Changes to a minibinder against a bacterial GIY-YIG domain-containing protein

The target was a GIY-YIG domain-containing protein from bacteria.

Target sequence: MWHVYILKTKNGKLYTGITKDLTRRMRQHNSGNGGRFTRAFGFKKLLYSEIQPTRSHALKRESQIKTWPRNKKLTLVSKSPHPRKNS

Starting binder sequence: SEEEEARERLKDEITNLLVKAYDVFLDLKEAKEGPEEYLREIRRILREAEEALRRGKMPREYPDGKEDIREMVERWLESQ

This is the structural model for those sequences.
């Protein structure tokens, strides 16, 4: 199982990615191990996640989401079953 | 300014591509099989970042300590 997720960075930017372990990946994004690139990318909030059956399906979904304008990504976030909603 | 906003968007695009390459590298470190697929993907992402720099026509401008995005990409590649 693979997760497709959308993060909000400290600078308010949206990042889309995939992972097999969402909790571990969020921790890795917060660690700053990538040097000055990841210091600028600092994680603020996980906004959205969904499950895909394979890495190939997750990659296709990730690519689709990445083509969307910011407001369309935020529309998807607002339909999320996550307990935390921004309204 | 519009030029300043375009430059920031390009920097964000490059940063996002590098973070994605790092994400794939993390997957590679945990993979039991098929490291070649992950390596090909990392190389593809890094080539995409270089192409974005060329298409963006980003000036090599470093006011007040900002770094050259192209040099950042190259240093990151060398450190991996």
């Amino acid at each position: 199982m693979w997760h497709v997720y959308i993060l909000k960075t400290k600078n308010g930017k949206l990042y889309t990615g995939i992972t097999k372990d969402l909790t571990r990946r969020m921790r890795q994004h917060n660690s700053g191990n990538g040097g000055r690139f990841t210091r600028a990318f600092g994680f603020k909030k996980l906004l959205y996640s969904e499950i895909q059956p394979t890495r190939s399906h997750a990659l296709k979904r990730e690519s689709q989401i990445k083509t969307w304008p910011r407001n369309k990504k935020l529309t998807l976030v607002s339909k999320s079953p996550h307990p935390r909603k921004n309204s | 300014s519009e030029e300043e906003e375009a430059r920031e968007r390009l920097k964000d695009e490059i940063t996002n591509l590098l973070v994605k390459a790092y994400d794939v590298f993390l997957d590679l470190k945990e993979a039991k099989e098929g490291p070649e697929e992950y390596l090909r993907e990392i190389r593809r992402i890094l080539r995409e970042a270089e192409e974005a720099l060329r298409r963006g026509k980003m000036p090599r401008e470093y006011p007040d300590g900002k770094e050259d995005i192209r040099e950042m990409v190259e240093r990151w590649l060398e450190s991996q």

Every structure and binding outcome described here was a computed prediction, and none was measured in an experiment.

Trial 1. Serine went in place of Glu30 on the binder's first helix, where the glutamate lay against the target's Arg24 and formed a salt bridge with it. The change was predicted to diminish binding, so the starting design remained the incumbent. The variant could not be placed reliably on the target, probably because serine has neither the reach nor the charge to hold the arginine.

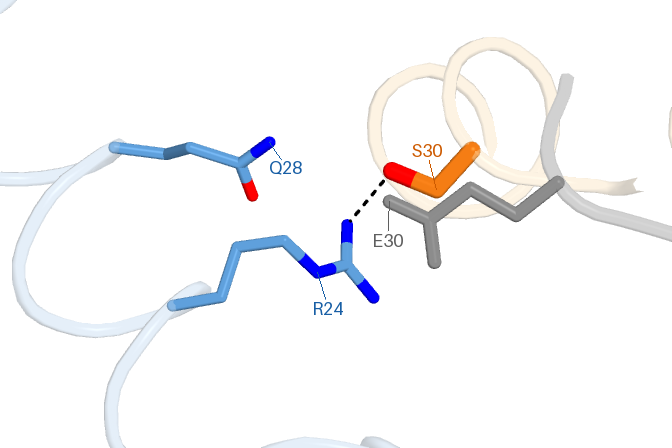
Serine in place of Glu30 near the target's Arg24 and Gln28, with the old side chain gray, the new one orange and target residues blue. Each close-up shows one of several predicted models, with close polar atoms joined by dashes; the text follows the consensus of the predictions, so the two can differ.

Trial 2. Glutamate was tried in place of Tyr38, a second-helix residue that rested against the target's Arg55. This design came out behind in the prediction and was dropped. Its position on the target was uncertain. An acid might have paired with the arginine, but the broad aromatic ring apparently suited this spot better.

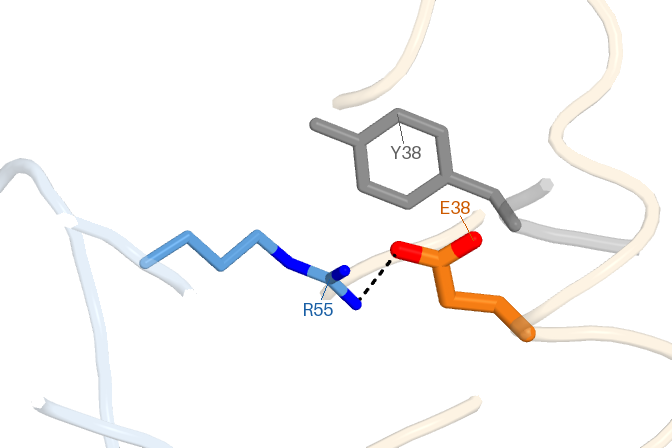
Glutamate in place of Tyr38, beside the target's Arg55.

Trial 3. The change was leucine in place of Ala21, a first-helix residue with no consistent target contact. Predicted binding was essentially unchanged, and the alanine stayed. Leucine found no partner on the target either. Elsewhere the binder's Tyr22 met the target's Thr38 while the binder's Met72 left the target's Phe37, shifts that may have offset each other.

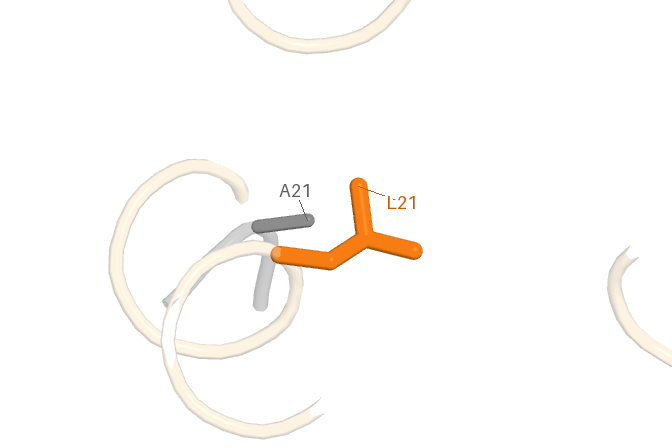
Leucine in place of Ala21, with no target residue near enough to show.

Trial 4. Lysine went in place of Glu30, the first-helix partner of the target's Arg24. The change was predicted to destabilize the complex and was not kept. No well-defined binding arrangement emerged. Reversing the charge removed the basis of the salt bridge and probably added repulsion from the arginine.

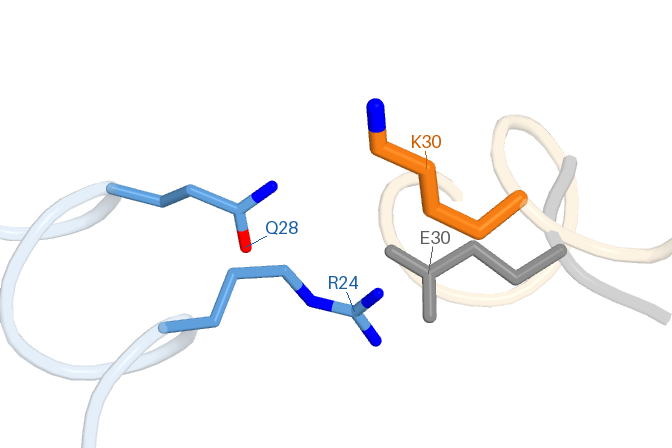
Lysine in place of Glu30, near the target's Arg24 and Gln28.

Trial 5. Threonine was put in place of Glu30, again opposite the target's Arg24. It came out behind the incumbent in the prediction, with no dependable placement on the target. Serine, lysine and threonine are all polar, so their shared result suggested that this position needed the negative charge of glutamate, and perhaps its length as well.

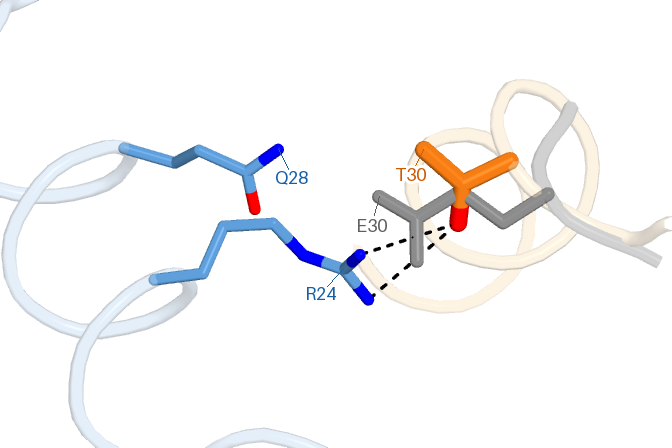
Threonine in place of Glu30, with the target's Arg24 and Gln28.

Trial 6. Phenylalanine went in place of Val24, which only grazed the target's Arg55 from the first helix. This was predicted to diminish binding, and the valine was retained. The modelled complex was too uncertain to show why. An aromatic ring can stack on arginine, but there may have been too little room for one here.

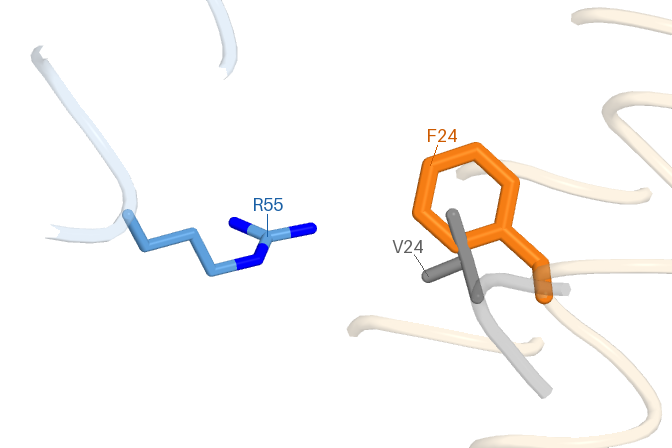
Phenylalanine in place of Val24, near the target's Arg55.

Trial 7. Methionine was tried in place of Asn16, which sat on the first helix against the target's Tyr15. The change was predicted to boost binding, and this design became the incumbent. Met16 kept the Tyr15 contact and also reached the target's Phe41, although the binder's Met72 lost touch with the target's Phe37. A longer, flexible side chain plausibly fitted this aromatic surface better than the short asparagine.

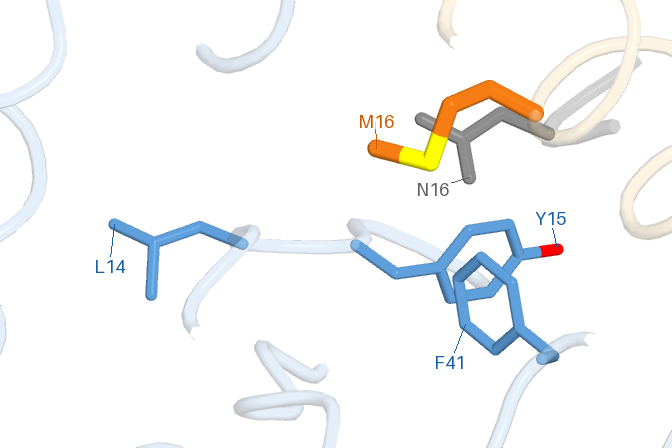
Methionine in place of Asn16, among the target's Leu14, Tyr15 and Phe41.

Trial 8. Glutamine went in place of Asp23 on the first helix. The aspartate hydrogen-bonded to the target's Tyr5, Tyr15 and His29, leaned on that same Tyr15, and formed a salt bridge with the target's Arg25. The variant came out far behind in the prediction and was discarded. It had no reliable docked position. Glutamine is longer and neutral, and it probably could not satisfy a cluster of hydrogen-bond donors gathered around a compact carboxylate.

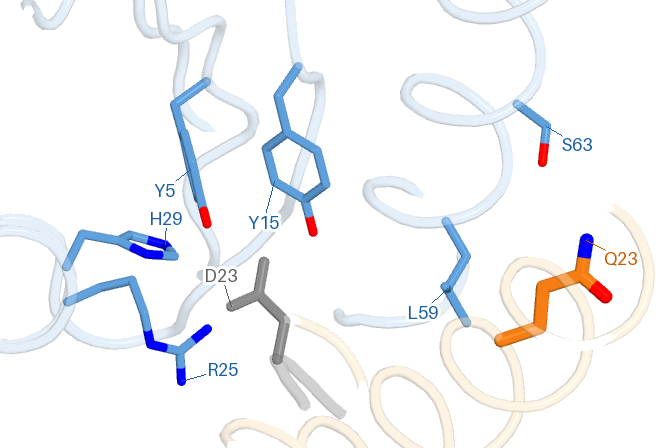
Glutamine in place of Asp23, overlaid on the incumbent's pose near the target's Tyr5, Tyr15, Arg25 and His29.

Trial 9. Aspartate was put in place of Lys20, a first-helix residue that paired with the target's Glu62 while lying near the target's similarly charged Lys66. The change was predicted to destabilize the complex severely, so the lysine stayed. The variant could not be positioned with confidence. Any attraction to Lys66 was presumably outweighed by losing the salt bridge and bringing an acid toward Glu62.

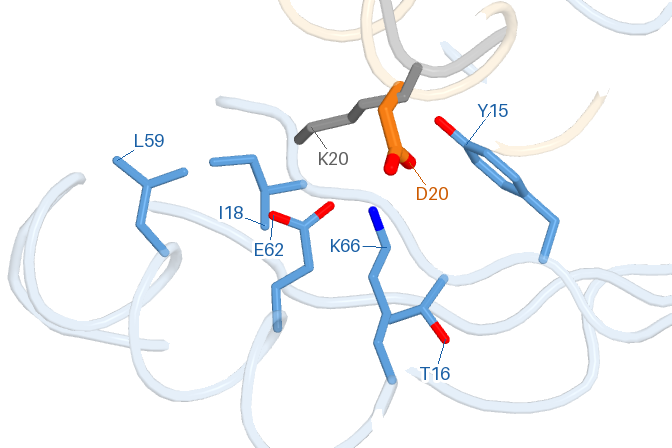
Aspartate in place of Lys20, overlaid on the incumbent's pose near the target's Tyr15, Glu62 and Lys66.

Trial 10. Proline went in place of Tyr38, the second-helix residue lying against the target's Arg55. The prediction put this design behind the incumbent and left its binding geometry unresolved. Like glutamate before it, proline removed the aromatic ring, which may explain both results. It also lacks a backbone amide hydrogen and could have disturbed the helix.

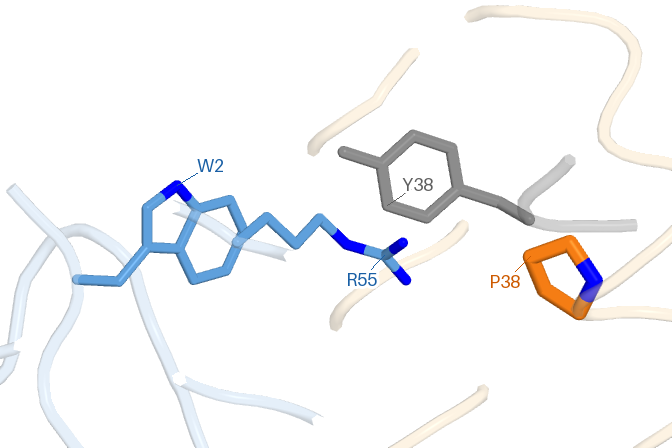
Proline in place of Tyr38, with the target's Trp2 and Arg55.

Trial 11. Leucine was tried in place of Asp23, the first-helix acid linked to the target's Tyr5, Tyr15, Arg25 and His29. It was predicted to diminish binding sharply and was rejected. No convincing complex emerged. Leucine branches much as aspartate does, but its side chain offers neither hydrogen bonds nor charge. Together with the glutamine result, this pointed to the carboxylate itself as the important feature.

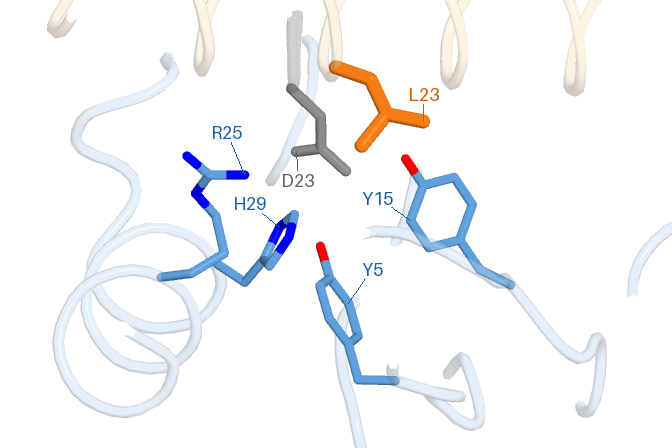
Leucine in place of Asp23, overlaid on the incumbent's pose among the target's Tyr5, Tyr15, Arg25 and His29.

Trial 12. Alanine went in place of Gly65, a third-helix residue with no lasting target contact. The change was predicted to stabilize the complex and was carried forward alongside Met16. The new methyl group nestled against the target's Phe37 and Phe41, while Met16 exchanged Phe41 for the target's Lys13. The binder also gained a hydrogen bond from Glu30 to the target's Gln28 and a salt bridge from Asp68 to the target's Arg36. Alanine probably filled a small hydrophobic gap, and it may also have steadied the helix, which glycine tends to loosen.

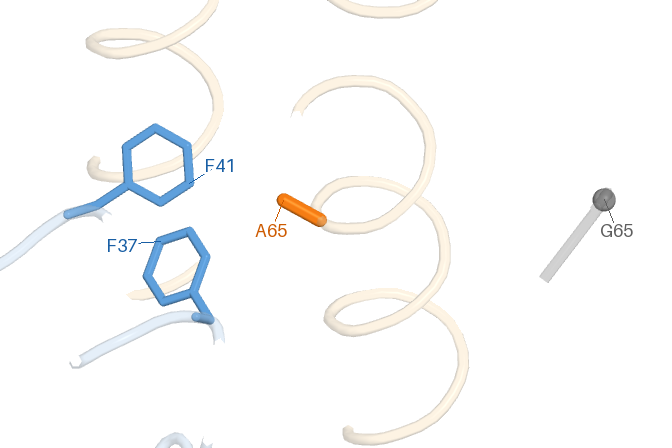
Alanine in place of Gly65 beside the target's Phe37 and Phe41, with the old binder overlaid on the new pose.

Trial 13. Two changes came together on the first helix, leucine in place of Asp12 and methionine in place of Leu18. Asp12 had touched the target's Lys13 and formed a salt bridge with it, and Leu18 had lain against the target's Phe37. The pair came out about level in the prediction and was not adopted. Each new residue kept its predecessor's partner, but the salt bridge disappeared. So did the contact of the binder's Met16 with Lys13 and a backbone hydrogen bond between the binder's Asp23 and the target's Arg25. Both changes may have been tolerated, or one may have masked the other.

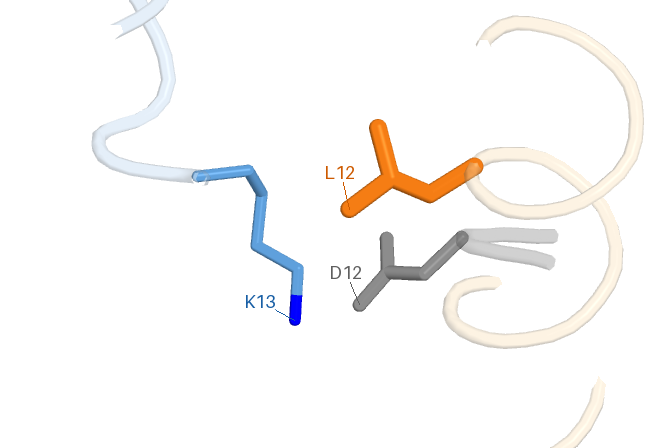
Leucine in place of Asp12, beside the target's Lys13.

Trial 14. Phenylalanine was put in place of Glu41 on the binder's second helix, where the acid formed a salt bridge with the target's Arg55. The design fell far behind in the prediction, and the incumbent stood. Its placement on the target was unreliable. Losing the charge pair may have contributed, though the bulky ring could also have upset the binder's own helix packing.

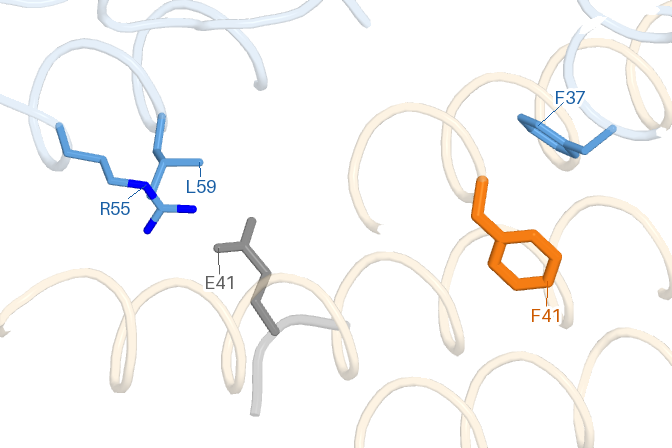
Phenylalanine in place of Glu41, overlaid on the incumbent's pose near the target's Phe37, Arg55 and Leu59.

Trial 15. Leucine went in place of Tyr62, which touched the target's Phe41 from the third helix. This design came out ahead in the prediction and became the incumbent. Leu62 made no persistent target contact, and the backbone hydrogen bond between the binder's Asp23 and the target's Arg25 was lost. The contacts therefore did not explain the gain.

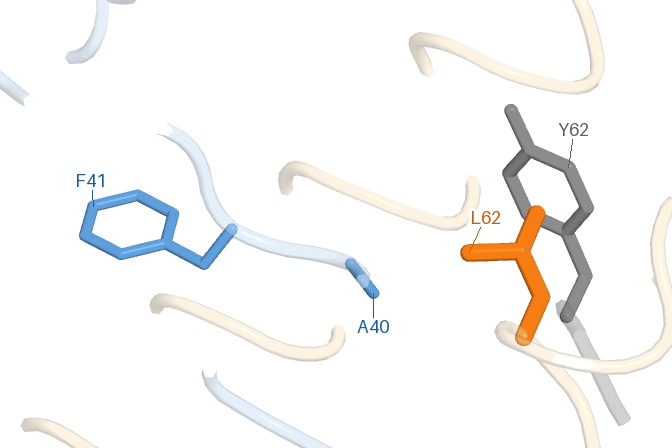
Leucine in place of Tyr62, near the target's Ala40 and Phe41.

Trial 16. Glutamate was tried in place of Arg44, a second-helix residue without a regular partner on the target. Predicted binding stayed about the same, and the arginine was retained. The glutamate did not engage the target either, which was probably why a full charge reversal mattered so little.

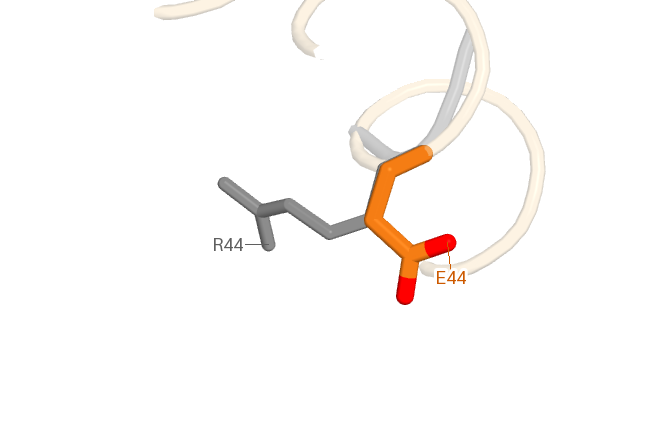
Glutamate in place of Arg44, with no target residue close enough to draw.

Trial 17. Arginine went in place of Lys20, the first-helix residue paired with the target's Glu62 and close to the target's Lys66. The change was predicted to diminish binding and was set aside. Arg20 lost the salt bridge yet stayed near the positive Lys66. Positive charge alone was apparently insufficient, and lysine's slimmer tip may have been better placed to meet Glu62.

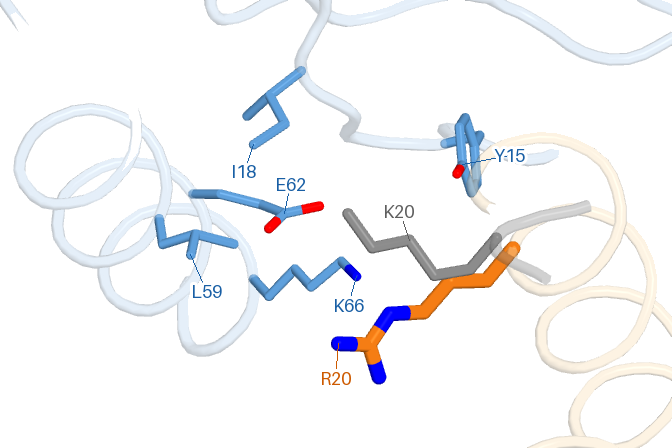
Arginine in place of Lys20, near the target's Tyr15, Glu62 and Lys66.

Trial 18. Two changes came together, glutamine in place of Met16 on the first helix and tyrosine in place of Leu62 on the third. Met16 had rested on the target's Tyr15, whereas Leu62 had no consistent contact. The pair was predicted to boost binding greatly, giving a new incumbent. Gln16 lay against the target's Tyr15 and Lys66 and hydrogen-bonded to the backbone of the target's Thr16, while Tyr62 regained the target's Phe41. The binder's Glu8 formed a salt bridge with the target's Lys13, which the binder's Lys11 and Thr15 now also touched. Meanwhile the binder's Asp27 left the target's Trp2, and its Tyr38 and Glu41 both left the target's Arg55. Because the tyrosine was a reversion, this design differed from that of trial 12 only at position 16, which indirectly pointed to glutamine as the source of the gain. It plausibly combined the reach of methionine with an amide able to bond to the target's strand.

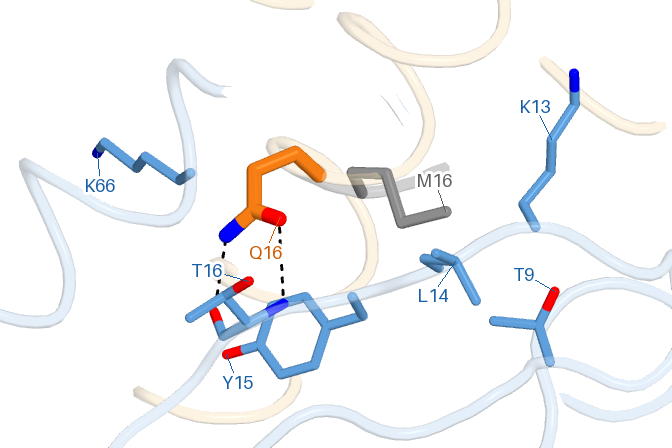
Glutamine in place of Met16, among the target's Lys13, Tyr15, Thr16 and Lys66.

The best design overall was that of trial 18, which differed from the start by glutamine in place of Asn16 and alanine in place of Gly65. It came out far ahead of the starting design in the prediction, and its interface was modelled with confidence.

Final binder sequence: SEEEEARERLKDEITQLLVKAYDVFLDLKEAKEGPEEYLREIRRILREAEEALRRGKMPREYPDAKEDIREMVERWLESQ

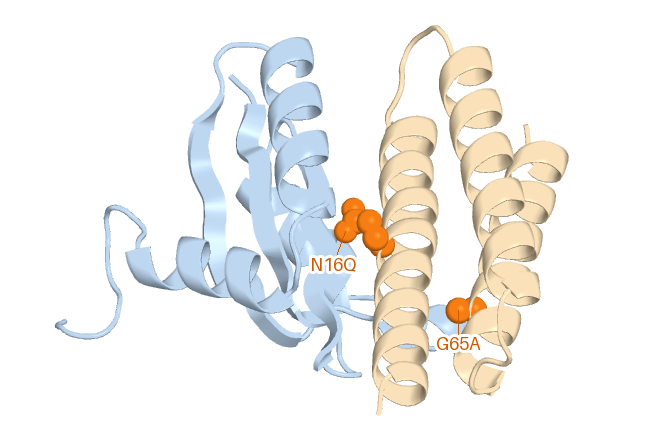
The whole final complex, with the target pale blue, the binder pale orange and the side chains that differ from the start as orange spheres.

Against this target, the predictions favored a first helix carrying well-placed charges. Aspartate at binder position 23 served the target's Tyr5, Tyr15, Arg25 and His29, lysine at 20 met the target's Glu62, and glutamate at 30 met the target's Arg24. Position 16 did best with glutamine, which was long enough to lie on the target's Tyr15 and could also bond to the neighboring backbone. The target's Phe37 and Phe41 were covered by largely nonpolar binder residues, including Leu18, Val19, Tyr22, Ile69 and Met72, and alanine was preferred to glycine beside them at position 65.

The predictions disfavored neutral replacements at binder positions 23 and 30, charge reversals at 20 and 30, and even arginine at 20. They also went against phenylalanine at 24 or 41 and glutamate or proline at 38, although the best design no longer used positions 38 and 41 to hold the target's Arg55. The changes tried away from the interface, at 21 and 44, made little predicted difference.